Researcher: The target is aminoglycoside N(6')-acetyltransferase type 1 from unclassified Eubacteriales, and the binder is a 70-residue minibinder.

Target: MSNIKYRIAKQSDIDKLIKLMLLLYKNTSYEELLAEIEPDIESNNFVFFLALDNGKFVGFSHCAVRHDYVEGTNGGNVGYLEGIFVLPEYRRKGIAKHLLALCEGWSREKGCKEFASDCEIGNTESYNFHIKMNFSEANRVICFAKRIDDQE

Starting design: DRLFRLVRLFPDKLERRKLRRLADPYERGDLEALFRRAERFVKANGEFLEILRRFSPELAERYERWAAAR

Predicted starting complex, target first:
Amino acid sequence: MSNIKYRIAKQSDIDKLIKLMLLLYKNTSYEELLAEIEPDIESNNFVFFLALDNGKFVGFSHCAVRHDYVEGTNGGNVGYLEGIFVLPEYRRKGIAKHLLALCEGWSREKGCKEFASDCEIGNTESYNFHIKMNFSEANRVICFAKRIDDQE
Amino acid sequence: DRLFRLVRLFPDKLERRKLRRLADPYERGDLEALFRRAERFVKANGEFLEILRRFSPELAERYERWAAAR
């Protein structure tokens, strides 16, 4: 197995990066992801890290500095994990842990003292990853609705 | 700032992320940058205009006037 190499994504990486992101995000499109992330690659407020196996993109992390309110934090600028993904055949090799550590280091360089994230409540794998990486659960939201019209 | 605290009321993660992209230009008063970012999302998926309307009817109306005047 080749050594996994890590680096910051650049503009020329966008096509392959979006193809990885489409494996993580199911209810979106290439065009929607491109519209969101193309400005981010050039922005000082975001970073994407890539994990590469002999040039093949096998994982990524997407990190931001958040300046708004973040649950569980004391305010100020907070490093935020927006997304993280590793190809199934590359899991359990410490790649996601490494990608997260890179995001934390980048956030510290930006002056952040706290780091946060979120996941969907039904995503047990992501939840367990966050707990293993020493995040504390800050909040959950369960939403209820029902119809009250007499439609038949 | 106060307007963008409402972003967390949207349940969809990708919708929240797109809306958050509008916060910086809004807070610095750069409406041209704000509307150009919104336009990029609307062109990628027209449903974003309805998301913007639910978020802020005022911003959606101003976006529509801005887009029509171009």

How does the binder sit?

Modeller: All structures and binding effects here are computed, not measured. The binder's second helix lays basic side chains against a largely acidic surface that includes target Glu32, Glu36, Asp40, Asp68 and Asp118. Its third helix covers target Glu32 to Pro39, and its first reaches target Tyr69.

Researcher: The first mutant is Arg5Ala/Leu14Gln. Binder Arg5 grazes target Tyr69, while Leu14 rests against target Tyr25 and Thr28. What happens?

Modeller: Predicted affinity is far lower, with no reliable bound arrangement. Polar glutamine may suit that patch less than leucine, but either change could be responsible.

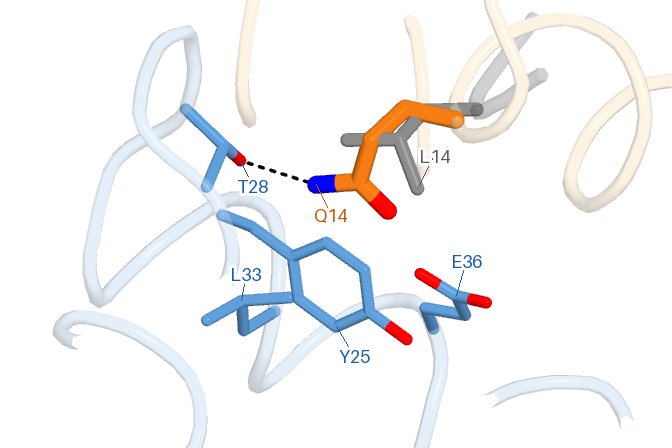
Leu14Gln near target Tyr25, Thr28, Leu33 and Glu36, with the old side chain gray, the new one orange and target residues blue. These views use one predicted model apiece and draw its polar contacts as dashes; some don't hold up in repeat predictions, and the text doesn't count them.

Researcher: What about Asn45Asp? This binder loop residue lies against target Glu32 and hydrogen-bonds to it.

Modeller: It is predicted to weaken binding. Aspartate still touches Glu32, but the hydrogen bond goes, as does binder Ala44's contact there. The neighboring negative charges probably repel.

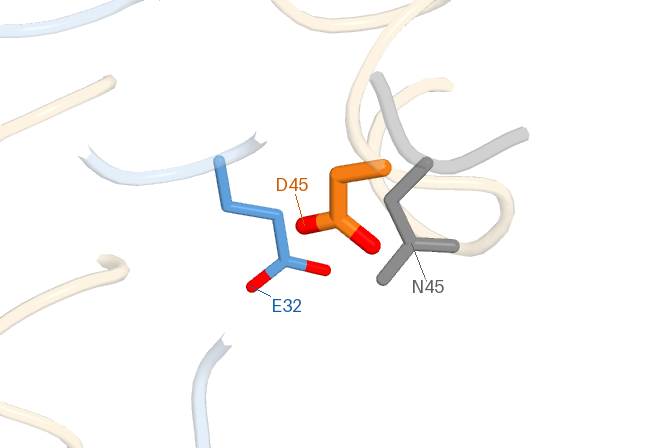
Asn45Asp beside target Glu32.

Researcher: And Leu14Ala/Arg28Gln? The leucine meets target Tyr25 and Thr28, whereas binder Arg28 has no lasting contact.

Modeller: This mutant is predicted to bind much more weakly, and its placement is uncertain. Alanine may be too short to cover the tyrosine, though losing Arg28's charge could also matter.

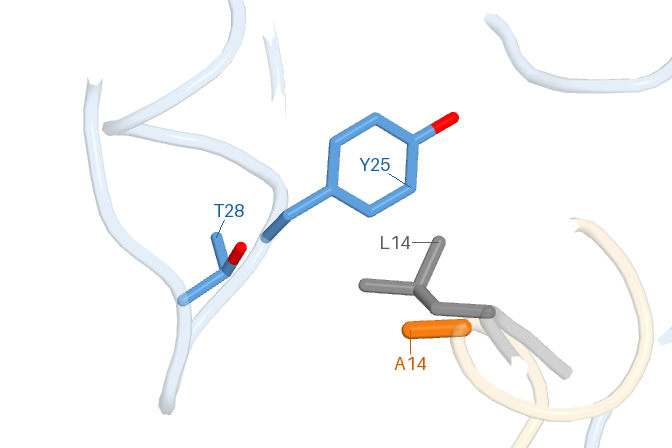
Leu14Ala with target Tyr25 and Thr28.

Researcher: In Arg20Leu/Phe41Ser, binder Arg20 pairs with target Asp68 while touching the like-charged Arg66, and Phe41 covers target Ala35 and Glu36. How does it fare?

Modeller: Predicted affinity falls sharply, and no dependable complex emerges. Losing a salt bridge and a broad nonpolar surface could each hurt, and their shares cannot be separated.

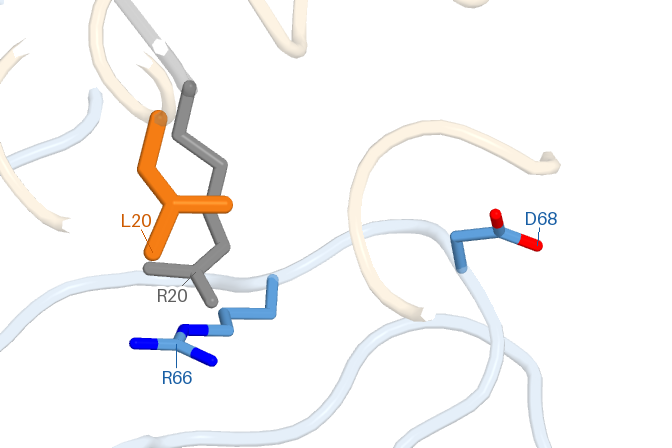
Arg20Leu near target Arg66 and Asp68.

Researcher: What does Ala44Ser do? The binder's alanine sits against target Glu32, at the end of the third helix.

Modeller: The mutant is predicted to bind more weakly. Serine keeps that contact, and binder Arg17 and Ala23 gain target His62 and Asp68 respectively, but binder Phe41 loses target Ala35. The hydroxyl may disturb the helix's close fit.

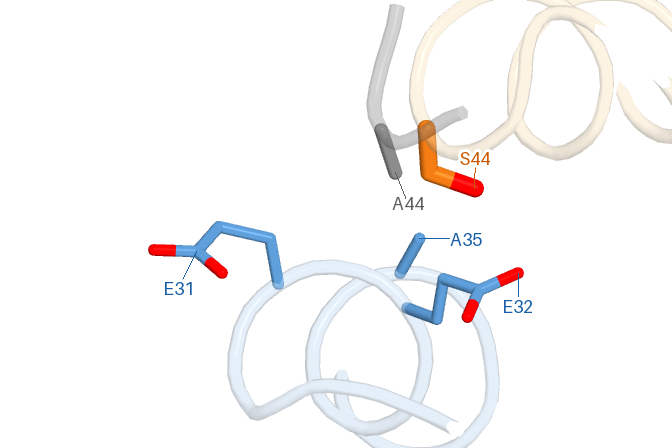
Ala44Ser among target Glu31, Glu32 and Ala35.

Researcher: Phe4Tyr alters a first-helix residue with no regular target contact. What follows?

Modeller: It is predicted to strengthen binding, so this becomes the parent sequence. Tyrosine reaches target Asp68, while binder Arg37 now touches target Pro39 and forms a salt bridge with Asp40. The hydroxyl plausibly gives the ring extra reach and a polar tip suited to an acidic neighbor.

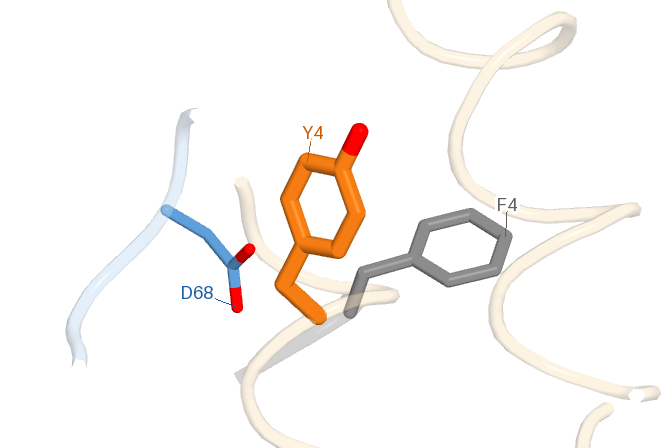
Phe4Tyr beside target Asp68.

Researcher: What about Asn45Leu, at the binder's hydrogen bond to target Glu32?

Modeller: Predicted affinity is much lower, without a trustworthy binding position. Neither leucine nor charged aspartate can donate a side-chain hydrogen bond, which suggests that Glu32 favors a donor here.

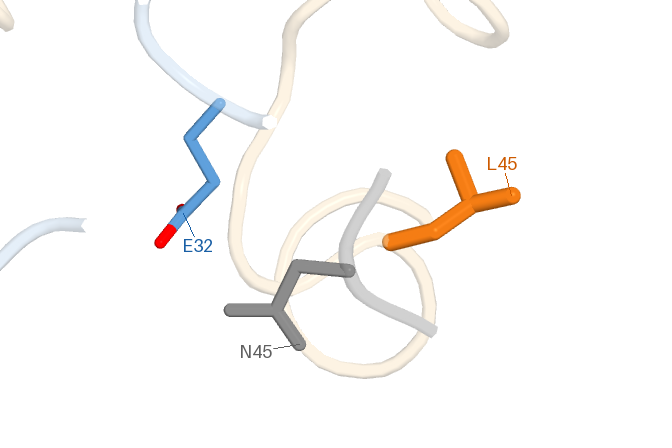
Asn45Leu, overlaid on the earlier design's pose, beside target Glu32.

Researcher: Next is Lys13Arg/Phe41Met. Binder Lys13 hydrogen-bonds to the backbone of target Glu82 and pairs with Asp118, while Phe41 lies over target Ala35 and Glu36.

Modeller: The pair is predicted to weaken binding greatly, leaving the docking unresolved. Arginine's broader tip may not fit the lysine's site, or flexible methionine may replace the flat ring poorly.

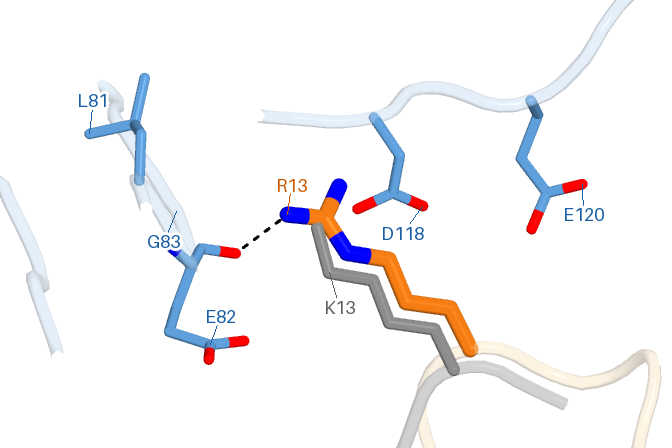
Lys13Arg among target Leu81, Glu82, Gly83, Asp118 and Glu120.

Researcher: And Arg8Ile/Arg20Asp? Binder Arg8 leans on target Tyr69, and Arg20 touches target Arg66 and bridges to Asp68.

Modeller: This is predicted to bind far more weakly, with no credible placement. Aspartate might complement Arg66, but it would also face negative Asp68. The change at position 8 could contribute too.

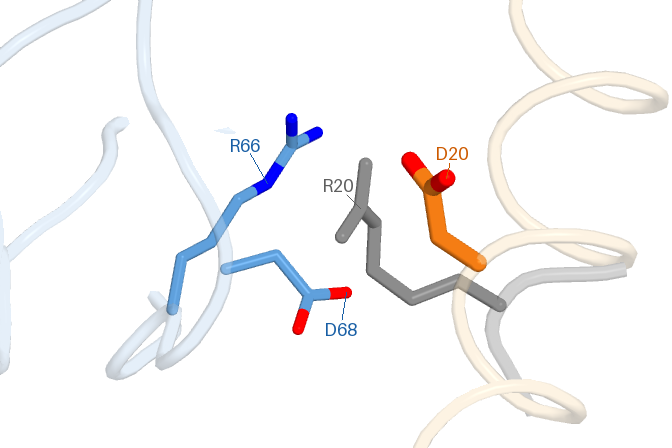
Arg20Asp near target Arg66 and Asp68.

Researcher: Binder Lys18 makes a salt bridge with target Glu32. What comes of Lys18Arg?

Modeller: Predicted affinity is far lower. Arginine hydrogen-bonds to target Thr28 and lies against Glu32 and Glu36, pairing with both, while binder Arg17 gains target His62. However, binder Lys13 loses its bridge to target Asp118, and binder Arg37 loses target Pro39 and Asp40. Those losses may outweigh the local gains.

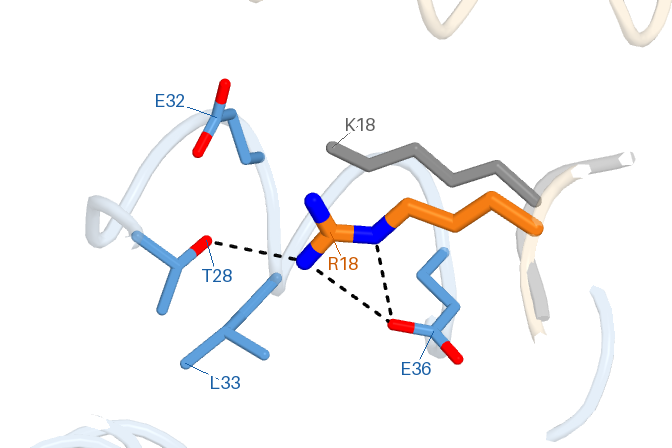
Lys18Arg with target Thr28, Glu32, Leu33 and Glu36.

Researcher: How about Arg16Phe? The binder's arginine pairs with target Asp118.

Modeller: It is predicted to weaken binding severely, and no convincing complex forms. A neutral ring cannot make that salt bridge and is probably a poor neighbor for the acid.

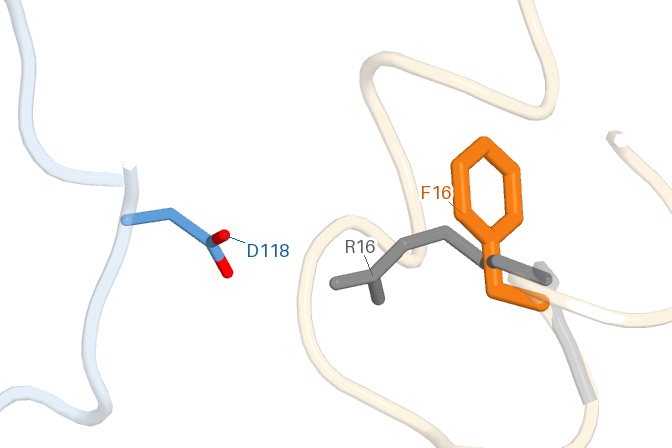
Arg16Phe beside target Asp118.

Researcher: Pro25Phe changes a second-helix residue with no persistent target contact. What is the result?

Modeller: The mutant is predicted to bind more tightly and becomes the parent sequence. The contacts do not explain this: phenylalanine stays clear of the target, and binder Arg21 loses its bridge to target Glu36. Replacing proline may help the helix hold its shape.

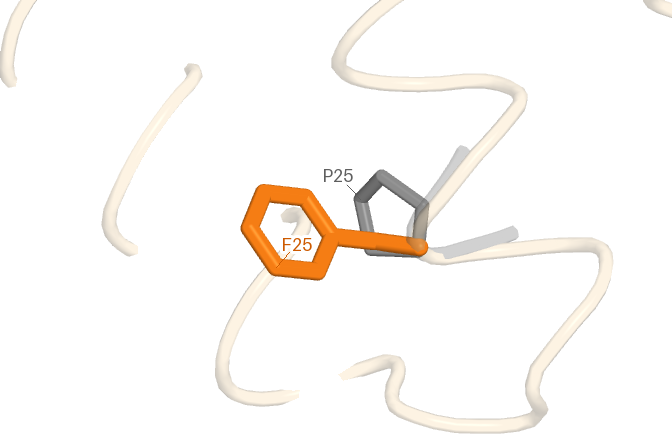
Pro25Phe, with no target residue near enough to draw.

Researcher: What about Lys18Arg/Glu47Lys? Binder Lys18 pairs with target Glu32, while Glu47, in the fourth helix, has no regular partner on the target.

Modeller: Predicted affinity is higher, and both changes enter the parent sequence. Arg18 again engages target Thr28, Glu32 and Glu36, but this time the binder's Lys13 and Arg37 contacts survive. Binder Arg20 gains a bridge to target Glu82, and binder Arg17 trades close packing with target Glu36 for His62.

Lys47 makes no lasting contact, though its charge may suit the acidic surface. Since Phe25 is also new since the previous Lys18Arg mutant, the reversal cannot be assigned to one change.

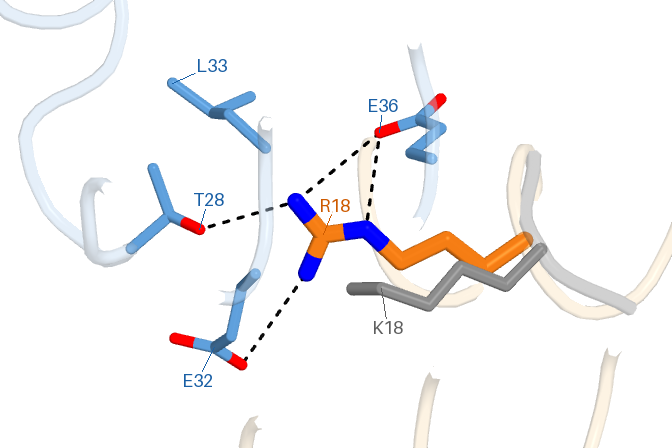
Lys18Arg among target Thr28, Glu32, Leu33 and Glu36.

Researcher: How does Asn45Asp fare in this parent sequence, where the asparagine still hydrogen-bonds to target Glu32?

Modeller: Again it is predicted to bind more weakly. Aspartate puts a negative charge against Glu32 without the hydrogen bond, and binder Arg20 loses its bridge to target Glu82. Seeing this in two backgrounds supports repulsion as a cause.

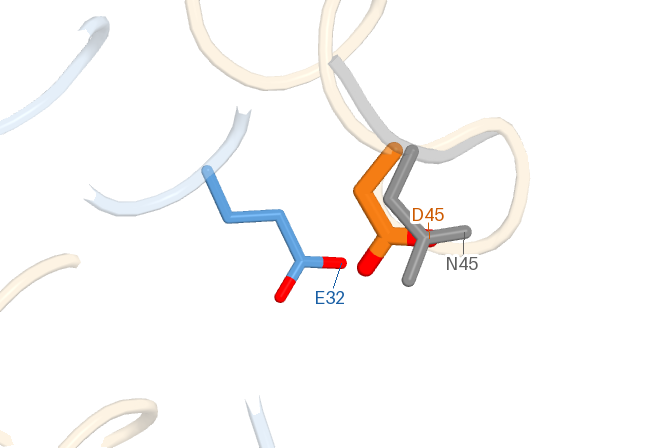
Asn45Asp next to target Glu32.

Researcher: Binder Ala44 now touches target Glu31 and Glu32. What does Ala44Leu do?

Modeller: Predicted affinity is lower. Leucine keeps only Glu31, binder Arg18 and Asn45 no longer fit closely against target Glu32, and binder Arg20 loses its bridge to target Asp68. Together with the serine result, this suggests little room for anything beyond a methyl group.

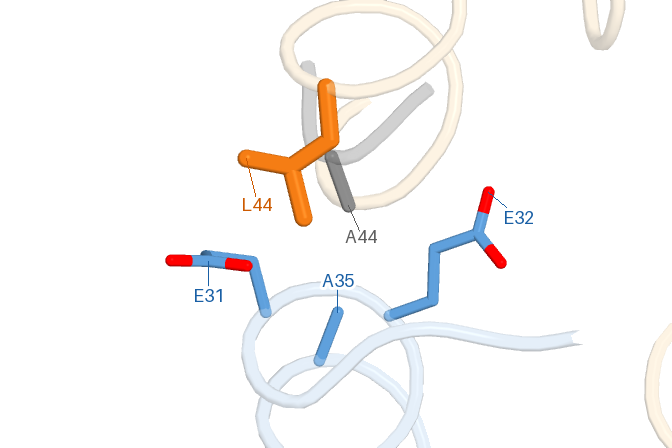
Ala44Leu near target Glu31, Glu32 and Ala35.

Researcher: And Glu50Asp, at a fourth-helix position without sustained target contact?

Modeller: Predicted affinity is essentially unchanged, and the parent sequence stays. Aspartate also remains off the interface and keeps the charge, so the target probably senses little difference.

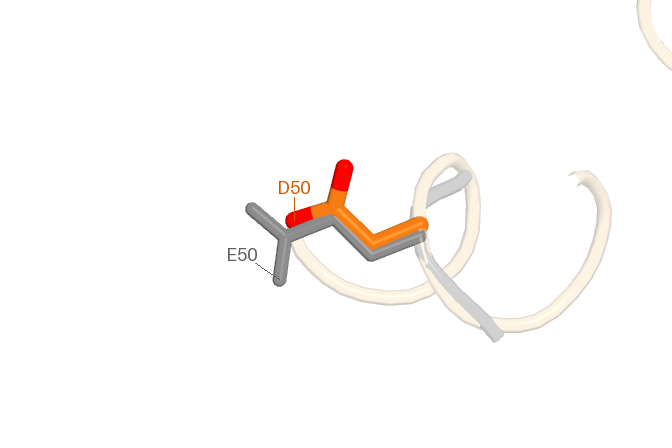
Glu50Asp, with no target residue close enough to show.

Researcher: What about Arg18Gln/Phe41Leu? Binder Arg18 engages target Thr28, Glu32 and Glu36, and Phe41 rests on target Ala35 and Glu36.

Modeller: The combination is predicted to weaken binding greatly, with no reliable docking. Glutamine cannot form salt bridges and leucine offers less surface than the ring, so either could account for it.

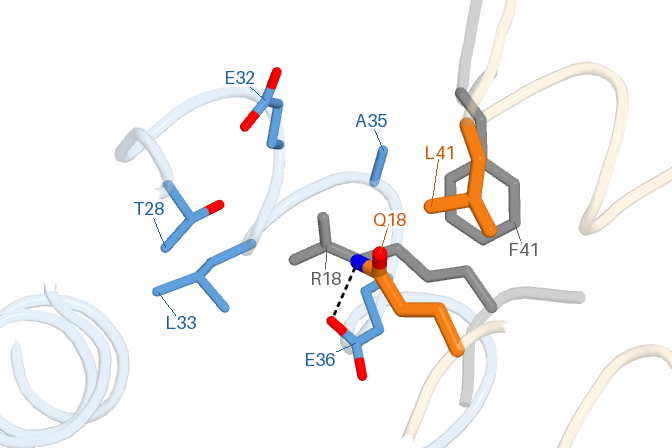
Arg18Gln/Phe41Leu with target Thr28, Glu32, Leu33, Ala35 and Glu36.

Researcher: Which design comes out best overall?

Modeller: The one carrying Phe4Tyr/Lys18Arg/Pro25Phe/Glu47Lys. It is predicted to bind far more tightly than the starting design, with a confidently modelled interface.

Final design: DRLYRLVRLFPDKLERRRLRRLADFYERGDLEALFRRAERFVKANGKFLEILRRFSPELAERYERWAAAR

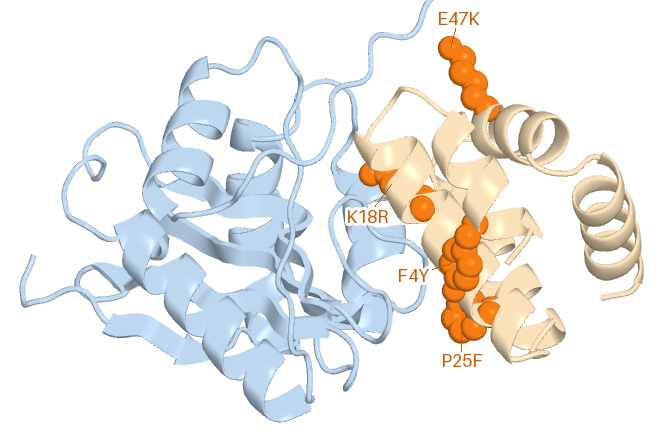
The final complex, with the target pale blue, the binder pale orange and side chains that differ from the start as orange spheres.

Researcher: What does this target want from a binder?

Modeller: The predictions favor positive side chains facing its acids: binder Lys13 at target Asp118, Arg17 at Glu36, Arg20 at Asp68 and Glu82, Arg21 and Arg37 at Asp40, and Arg40 at Glu38. Arginine at binder position 18 spans target Glu32 and Glu36, but is favored only in the design that also has Phe25 and Lys47. Binder Arg16 seems worth keeping, although its bridge is absent from the final interface.

Among these charges, the predictions favor binder Tyr4 against target Asp68, a small alanine at 44 and a neutral hydrogen-bond donor at 45. Binder Leu14 and Phe41 supply nonpolar cover for target Tyr25 and Ala35 respectively, though neither is changed alone. The things to avoid are an acid or a nonpolar side chain at binder position 45, extra bulk at 44, and giving up salt bridges for hydrophobic groups.